Researcher: The target is the bacterial large ribosomal subunit protein uL29: MKASELRAKDVAALEQEVKDLLKAHFGLRMQKGTQQLGNTASLRLTRRDIARAKTILAEKKKGAAQ

The starting binder is a nanobody, numbered sequentially rather than by an antibody scheme: QVQLVESGGGLVQPGGSLRLSCAASGSFDSIDIMGWYRQAPGEQRESVASMIGDDIPMYADSVKGRFTISRDNAKNTVALQMNSLKPEDTAVYYCHAFVHFRGEMDDYWGQGTQVTVSS

Folding the sequences together gives this model.
């Protein structure tokens, strides 16, 4: 998901998006054997998406706390 | 940055119970997943159970109904209650954390604790 799409979400929606990304990331990790090895790129991309979403969430919470 | 310290492994008979515990310490912004993996000799490390965020447990099919994960977010600890243990549960159990720190997500692992289920 692009940074612009994440920034368009309010805090509640972005918190849910982070949860959904975490569940998806972990779901890839629960796949067994050969499927897990084939998921390396997907695991890397979802890790990056989670980090981006959390950074944007922190920015929004900082702005909202005024 | 994060250190994970496990406890609670051991030798039990089939049908027995064990409780694993893991405490996280160090520097982090948040610990977004805490959970347990296991590895038997000659096999790949596999997910057993994890707490997603504060309140969403996820389990491998092979342990559903027998294992219960719980997390104390204030203490940054996770526990795994293992009931109705089977020889097939014999493995080294590793604590795992998926951690946000300074804009990055990283994995951290404990040293592992042996669980042996045998007559």
């Amino acid at each position: 998901m692009k940074a612009s799409e994440l920034r368009a979400k309010d805090v509640a929606a972005l918190e849910q998006e982070v949860k959904d990304l975490l569940k998806a990331h972990f779901g890839l990790r629960m796949q067994k054997g050969t499927q897990q090895l084939g998921n390396t790129a997907s695991l890397r991309l979802t890790r990056r998406d989670i980090a981006r979403a959390k950074t944007i969430l922190a920015e929004k919470k900082k702005g909202a706390a005024q | 940055q994060v250190q994970l310290v496990e406890s609670g492994g051991g030798l039990v008979q089939p049908g027995g119970s064990l409780r694993l515990s893991c405490a996280a310490s160090g520097s982090f912004d948040s610990i977004d997943i805490m959970g347990w993996y296991r590895q038997a000799p000659g096999e790949q490390r596999e997910s057993v159970a994890s707490m997603i965020g504060d309140d969403i447990p996820m389990y491998a099919d092979s342990v559903k109904g027998r294992f219960t994960i719980s997390r104390d977010n204030a203490k940054n600890t996770v526990a795994l209650q293992m009931n109705s243990l089977k020889p097939e549960d014999t493995a080294v159990y590793y604590c795992h954390a998926f951690v946000h720190f300074r804009g990055e997500m990283d994995d951290y692992w404990g040293q592992g604790t042996q669980v042996t289920v045998s007559s």

Where do they meet?

Modeller: On a mostly helical target surface, where Leu22, Phe26, Met30 and Ile50 lie among the basic Lys19, Lys23, Arg29, Arg47 and Lys54. Every structure and binding outcome here is predicted, and none is measured.

Researcher: With the starting binder as the baseline, how would you classify S50T+D55E+G103R?

Modeller: As predicted to reduce affinity. In the binder's CDR2, Thr50 still rests against target Phe26 and Glu55 keeps the salt bridge to target Lys19. In CDR3, Arg103 only grazes the target, as glycine did. Binder His96 loses its hydrogen bond to target Arg29, but no single swap can be blamed.

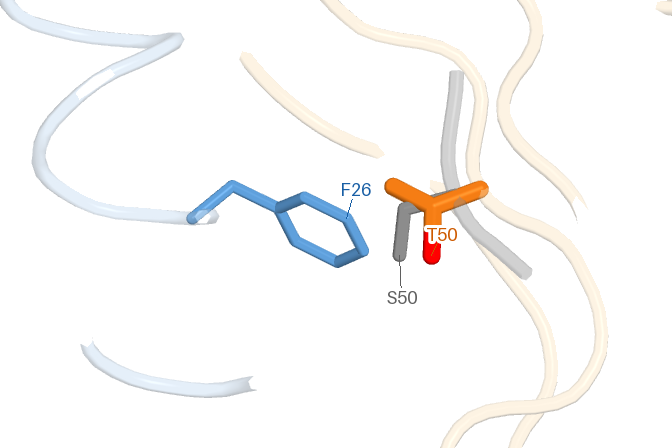
S50T beside target Phe26, with the old side chain gray, the new one orange and target residues blue. In every panel, a dashed line is a polar contact in that particular model; the text follows the consensus of the predictions, so the two can differ.

Researcher: Would you expect I52L+D55W+D107N to destabilise the complex?

Modeller: Yes, severely: no reliable pose is predicted. In the baseline, binder Ile52 lies against target Leu22, Lys23 and Phe26, while binder Asp55 pairs with Lys19 and Asp107 with Arg29 and Arg47. Removing both acids opposite such a basic surface may be costly.

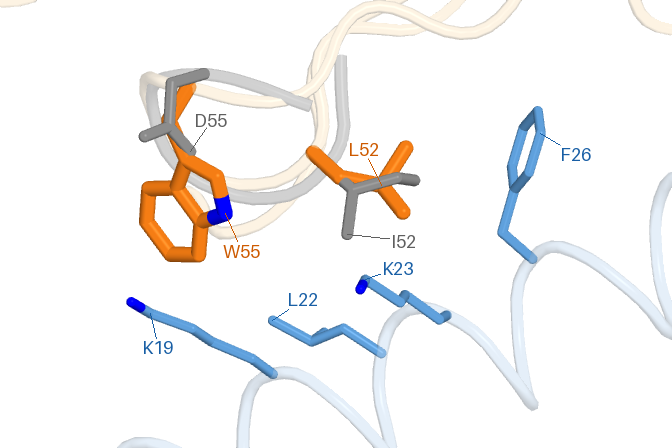
I52L and D55W near target Lys19, Leu22, Lys23 and Phe26.

Researcher: Is S50N+Y59V+D107T favourable for binding?

Modeller: No, it is predicted to be unfavourable. Binder Asn50 stays on target Phe26, and Val59 gives up a faint touch on target Met30. Binder Thr107 hydrogen-bonds to target Arg29, but the salt bridges to Arg29 and Arg47 are gone, which is the likeliest cost.

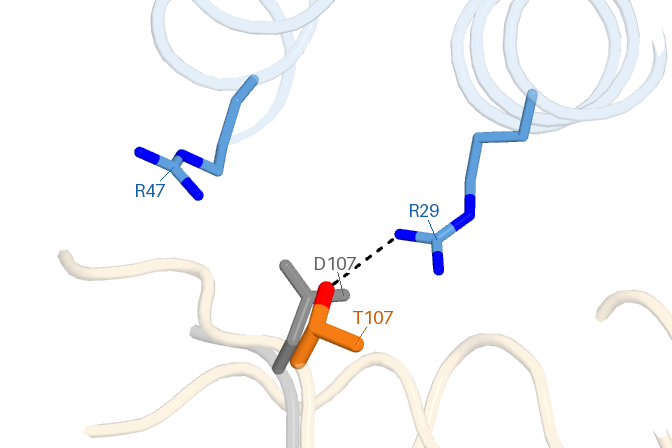
D107T with target Arg29 and Arg47.

Researcher: How does F98L alone affect affinity?

Modeller: It lowers predicted affinity. Phe98, in the binder's CDR3, nestles against target Leu22, His25 and Arg47, whereas leucine only brushes them. Both are hydrophobic, so the position seems to need the ring's reach and broad face.

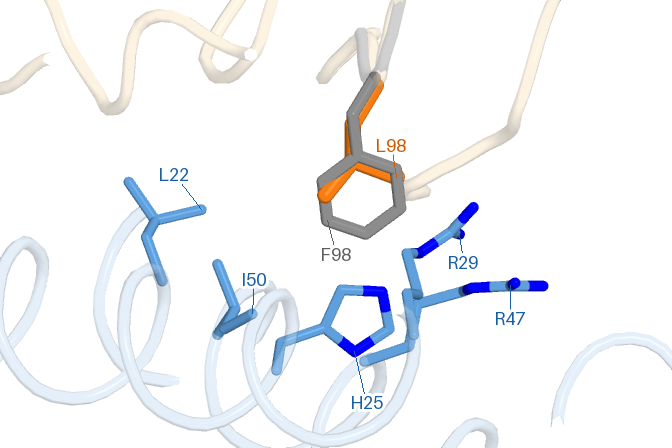
F98L among target Leu22, His25, Arg29, Arg47 and Ile50.

Researcher: Would D32N+S50R+G103T destabilise the complex?

Modeller: Yes, greatly, and the prediction finds no convincing arrangement. Asp32, in the binder's CDR1, touches target Leu22 and forms a salt bridge with Lys54, which neutral asparagine cannot do. Binder Arg50 might also crowd target Phe26, though the effects cannot be separated.

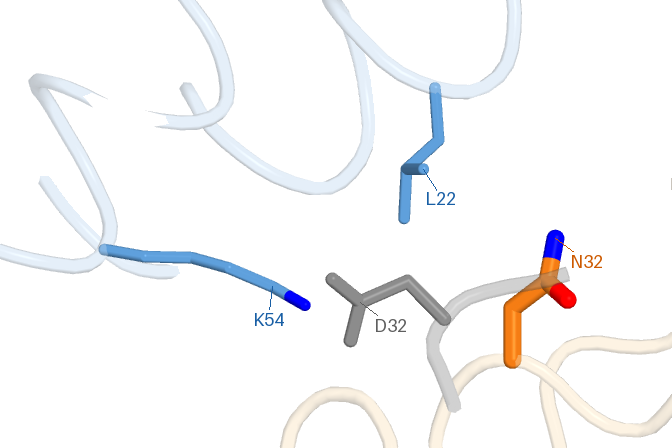
D32N near target Leu22 and Lys54.

Researcher: Is D55N a favourable change?

Modeller: It is predicted to be neutral, so the baseline stays. Binder Asn55 loses the salt bridge to target Lys19 and makes no lasting contact. That pair apparently adds little here, perhaps because water competes for both charges.

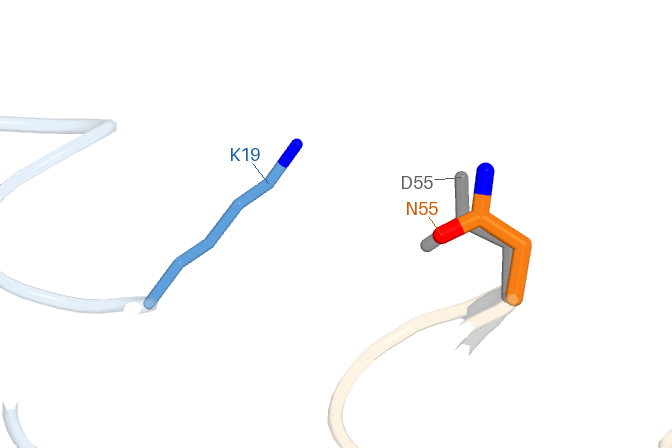
D55N beside target Lys19.

Researcher: How would you classify M105Y?

Modeller: As neutral for predicted affinity, and it is not kept. Like methionine, this CDR3 tyrosine covers target Arg47, Ile50 and Ala51. It adds contact with Lys54 and a backbone hydrogen bond with Arg47, but binder Asp32 stops packing against Lys54, so the changes may cancel.

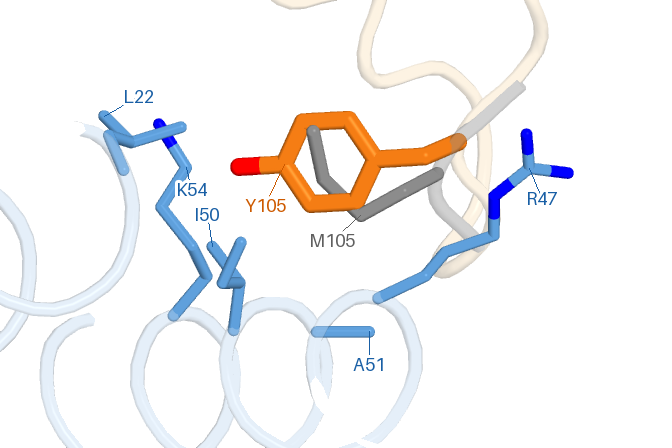
M105Y with target Arg47, Ile50, Ala51 and Lys54.

Researcher: Do you expect H96F+F98T+G103F to make the complex less stable?

Modeller: Yes, far less, with no dependable binding mode predicted. All are in the binder's CDR3. Phe96 cannot make histidine's hydrogen bond to target Arg29, and Thr98 is smaller than the leucine that already falls short. Phe103 adds bulk near target Ala51 and Thr55, with unknown effect.

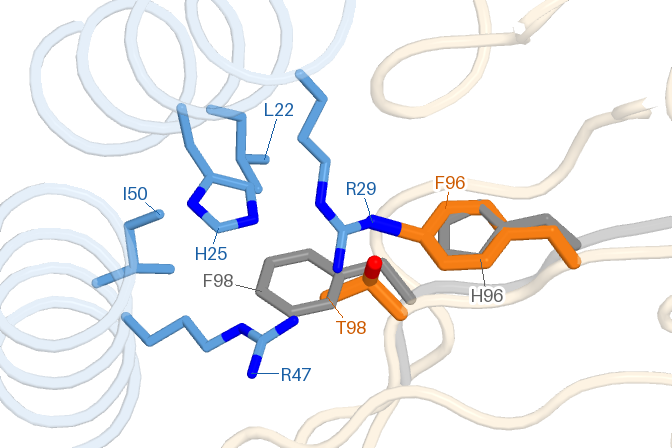
F98T and H96F near target Leu22, His25, Arg29 and Arg47.

Researcher: Does S30M+I52D+H100D favour binding?

Modeller: No, it is predicted to be strongly unfavourable, and placement becomes uncertain. The design removes binder Ser30's hydrogen bond to target Lys54 and replaces His100, which leans on that lysine. Binder Asp52 would bring charge against target Leu22 and Phe26, probably a poor setting for an acid.

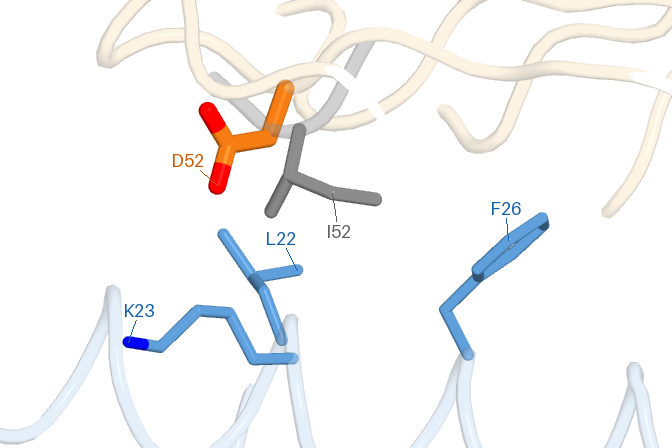
I52D laid onto the baseline pose, with target Leu22, Lys23 and Phe26.

Researcher: Which way does I52V+D55M+D107A move affinity?

Modeller: Sharply down in the prediction, which yields no trustworthy pose. Binder Val52 offers less surface to target Leu22 and Phe26, and the acids at 55 and 107 both go. Since D55N is tolerated, I suspect positions 52 and 107 more.

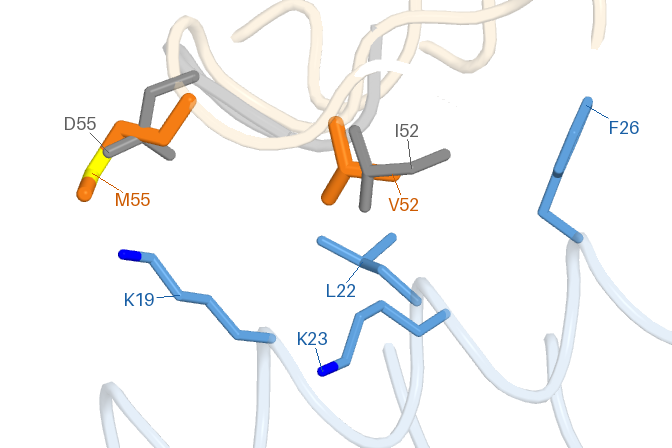
I52V and D55M laid onto the baseline pose, with target Lys19, Leu22, Lys23 and Phe26.

Researcher: Would M58F+F98L+M105I destabilise the complex?

Modeller: Yes, it is predicted to be less stable. Phe58, in the binder's CDR2, adds target Met30 to its contact with Phe26, and Ile105 keeps methionine's partners. Binder Leu98 again only skims the target, which could be enough to explain the result.

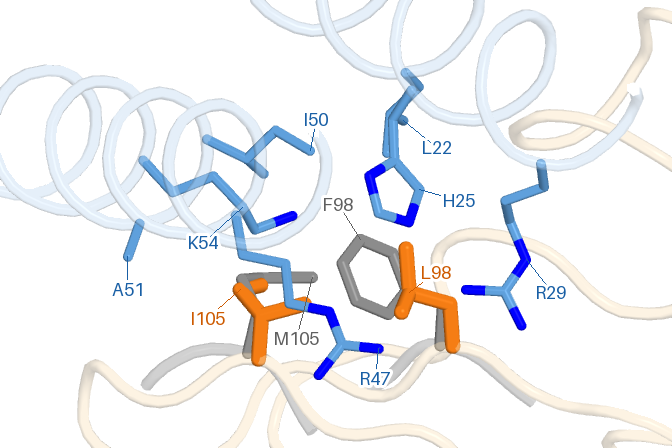
M105I and F98L with target Leu22, His25, Arg47, Ile50 and Ala51.

Researcher: Is S50T+G53L+M58Y favourable?

Modeller: Yes, it is predicted to be favourable and becomes the baseline. In the binder's CDR2, Thr50 stays on target Phe26, Tyr58 spans Phe26 and Met30, and Leu53 reaches Lys19 and Leu22 where glycine had no stable contact. Binder Asp55 now pairs with target Lys23, which Ile56 leaves. Wider hydrophobic coverage plausibly helps, though the swaps share the credit.

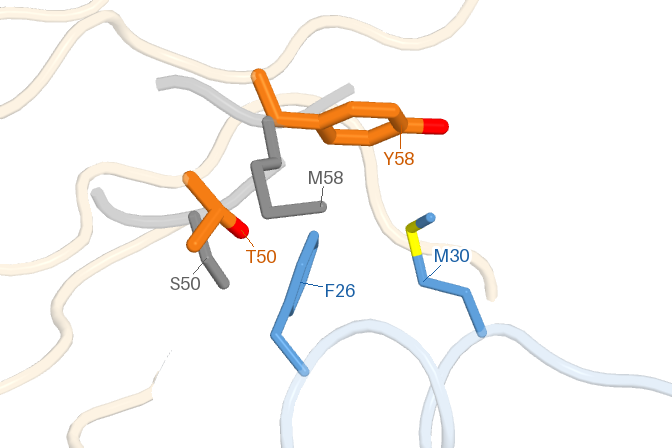
M58Y and S50T against target Phe26 and Met30.

Researcher: Against that baseline, how would you classify D55E+H100F+G103R?

Modeller: As predicted to enhance affinity, so it takes over as the baseline. Binder Glu55 pairs with target Lys19 instead of Lys23, and Ile56 touches both. Binder Phe100 lies along target Lys54, as histidine did, while Arg103 now meets target Thr55 and forms a salt bridge with Glu59. D55E and G103R also appear in the first, weaker design, so their value may depend on the accompanying swaps.

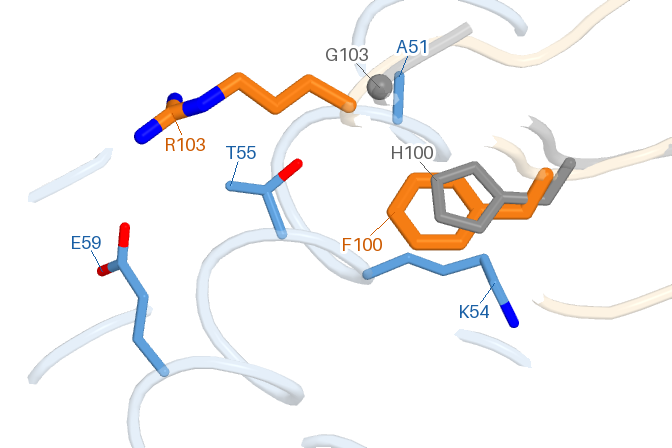
H100F and G103R with target Ala51, Lys54, Thr55 and Glu59.

Researcher: Would you expect I56P to destabilise the complex?

Modeller: No, it is predicted to stabilise it, and the swap joins the baseline. Binder Pro56 gives up isoleucine's contacts with target Lys19 and Lys23, but Glu55 settles against both, and framework Ser47 regains contact with target Phe26. Proline may hold CDR2 in a useful shape. The gain comes despite binder His96 losing its hydrogen bond to target Arg29.

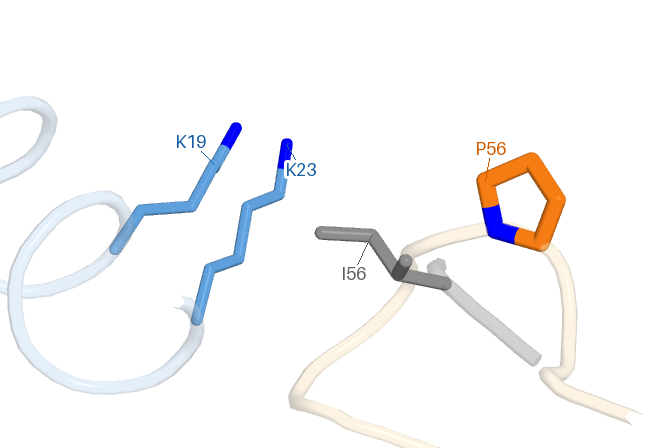
I56P near target Lys19 and Lys23.

Researcher: Is I33V favourable for binding?

Modeller: It is predicted to be neither favourable nor harmful, and the baseline stands. The shorter CDR1 side chain hardly reaches target Leu22, and binder Asp107 loses its salt bridge with target Arg47. The contacts do not explain why this costs so little.

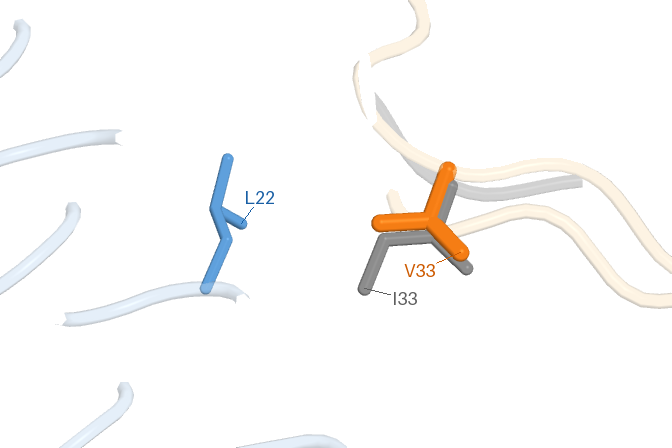
I33V beside target Leu22.

Researcher: Where does D32Y+F98N+D107E fall on affinity?

Modeller: Far below the baseline in the prediction, without a credible pose. Binder Tyr32 cannot form the salt bridge to target Lys54, and Asn98 removes the ring from target Leu22, His25, Arg47 and Ile50. Binder Glu107 keeps its charge, but its longer reach cannot be judged alongside those losses.

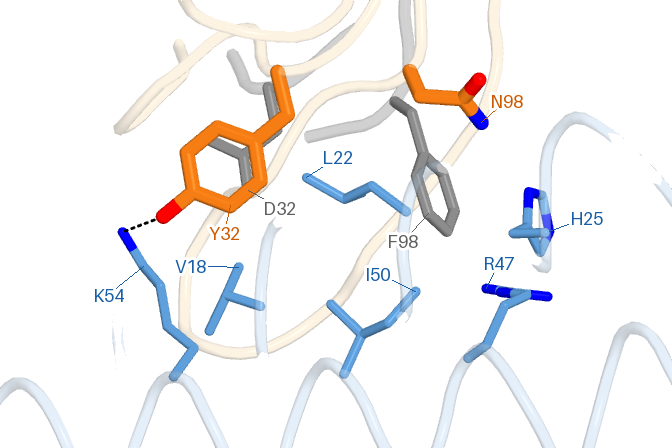
D32Y and F98N near target Leu22, His25, Arg47, Ile50 and Lys54.

Researcher: Would D32G+Y58T+F100Y destabilise the complex?

Modeller: Yes, the predicted loss is large. Binder Gly32 loses the salt bridge to target Lys54 and most contact with Leu22, while Thr58 keeps target Phe26 but misses Met30. Binder Tyr100 adds a hydrogen bond to target Thr55, and Met105 a backbone one with Arg47, but these apparently cannot compensate.

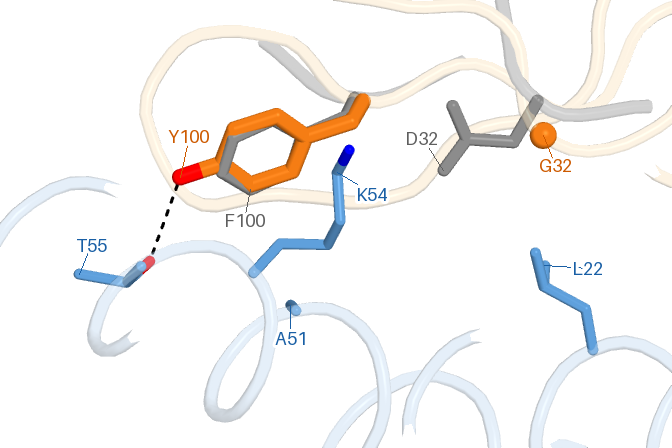
F100Y and D32G with target Leu22, Ala51, Lys54 and Thr55.

Researcher: Which design is best overall?

Modeller: The one carrying S50T+G53L+D55E+I56P+M58Y+H100F+G103R, predicted to bind far better than the start through a confidently modelled interface: QVQLVESGGGLVQPGGSLRLSCAASGSFDSIDIMGWYRQAPGEQRESVATMILDEPPYYADSVKGRFTISRDNAKNTVALQMNSLKPEDTAVYYCHAFVFFRREMDDYWGQGTQVTVSS

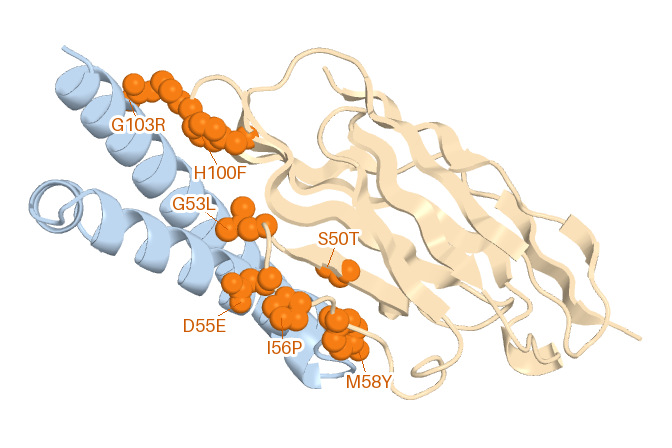
The whole final complex, with the target pale blue, the binder pale orange and the changed side chains as orange spheres.

Researcher: What does this target want from a binder?

Modeller: The predictions favour a hydrophobic core flanked by acids. Binder Phe98 supplies a ring against target Leu22, His25, Arg47 and Ile50, while Ile52, Leu53 and Tyr58 cover the stretch from target Lys19 to Met30, with Pro56 probably shaping their loop. Binder Asp32 faces target Lys54, and Asp107 faces Arg29 and Arg47. Binder Phe100 and Arg103 lie on target Lys54 and Thr55, although Arg103's salt bridge to Glu59 does not persist in the final model.

Binder positions 33, 55 and 105 each tolerate the single swap tried. The predictions argue against shrinking Phe98 and, less certainly because those swaps come in groups, against replacing Ile52, Asp32 or Asp107.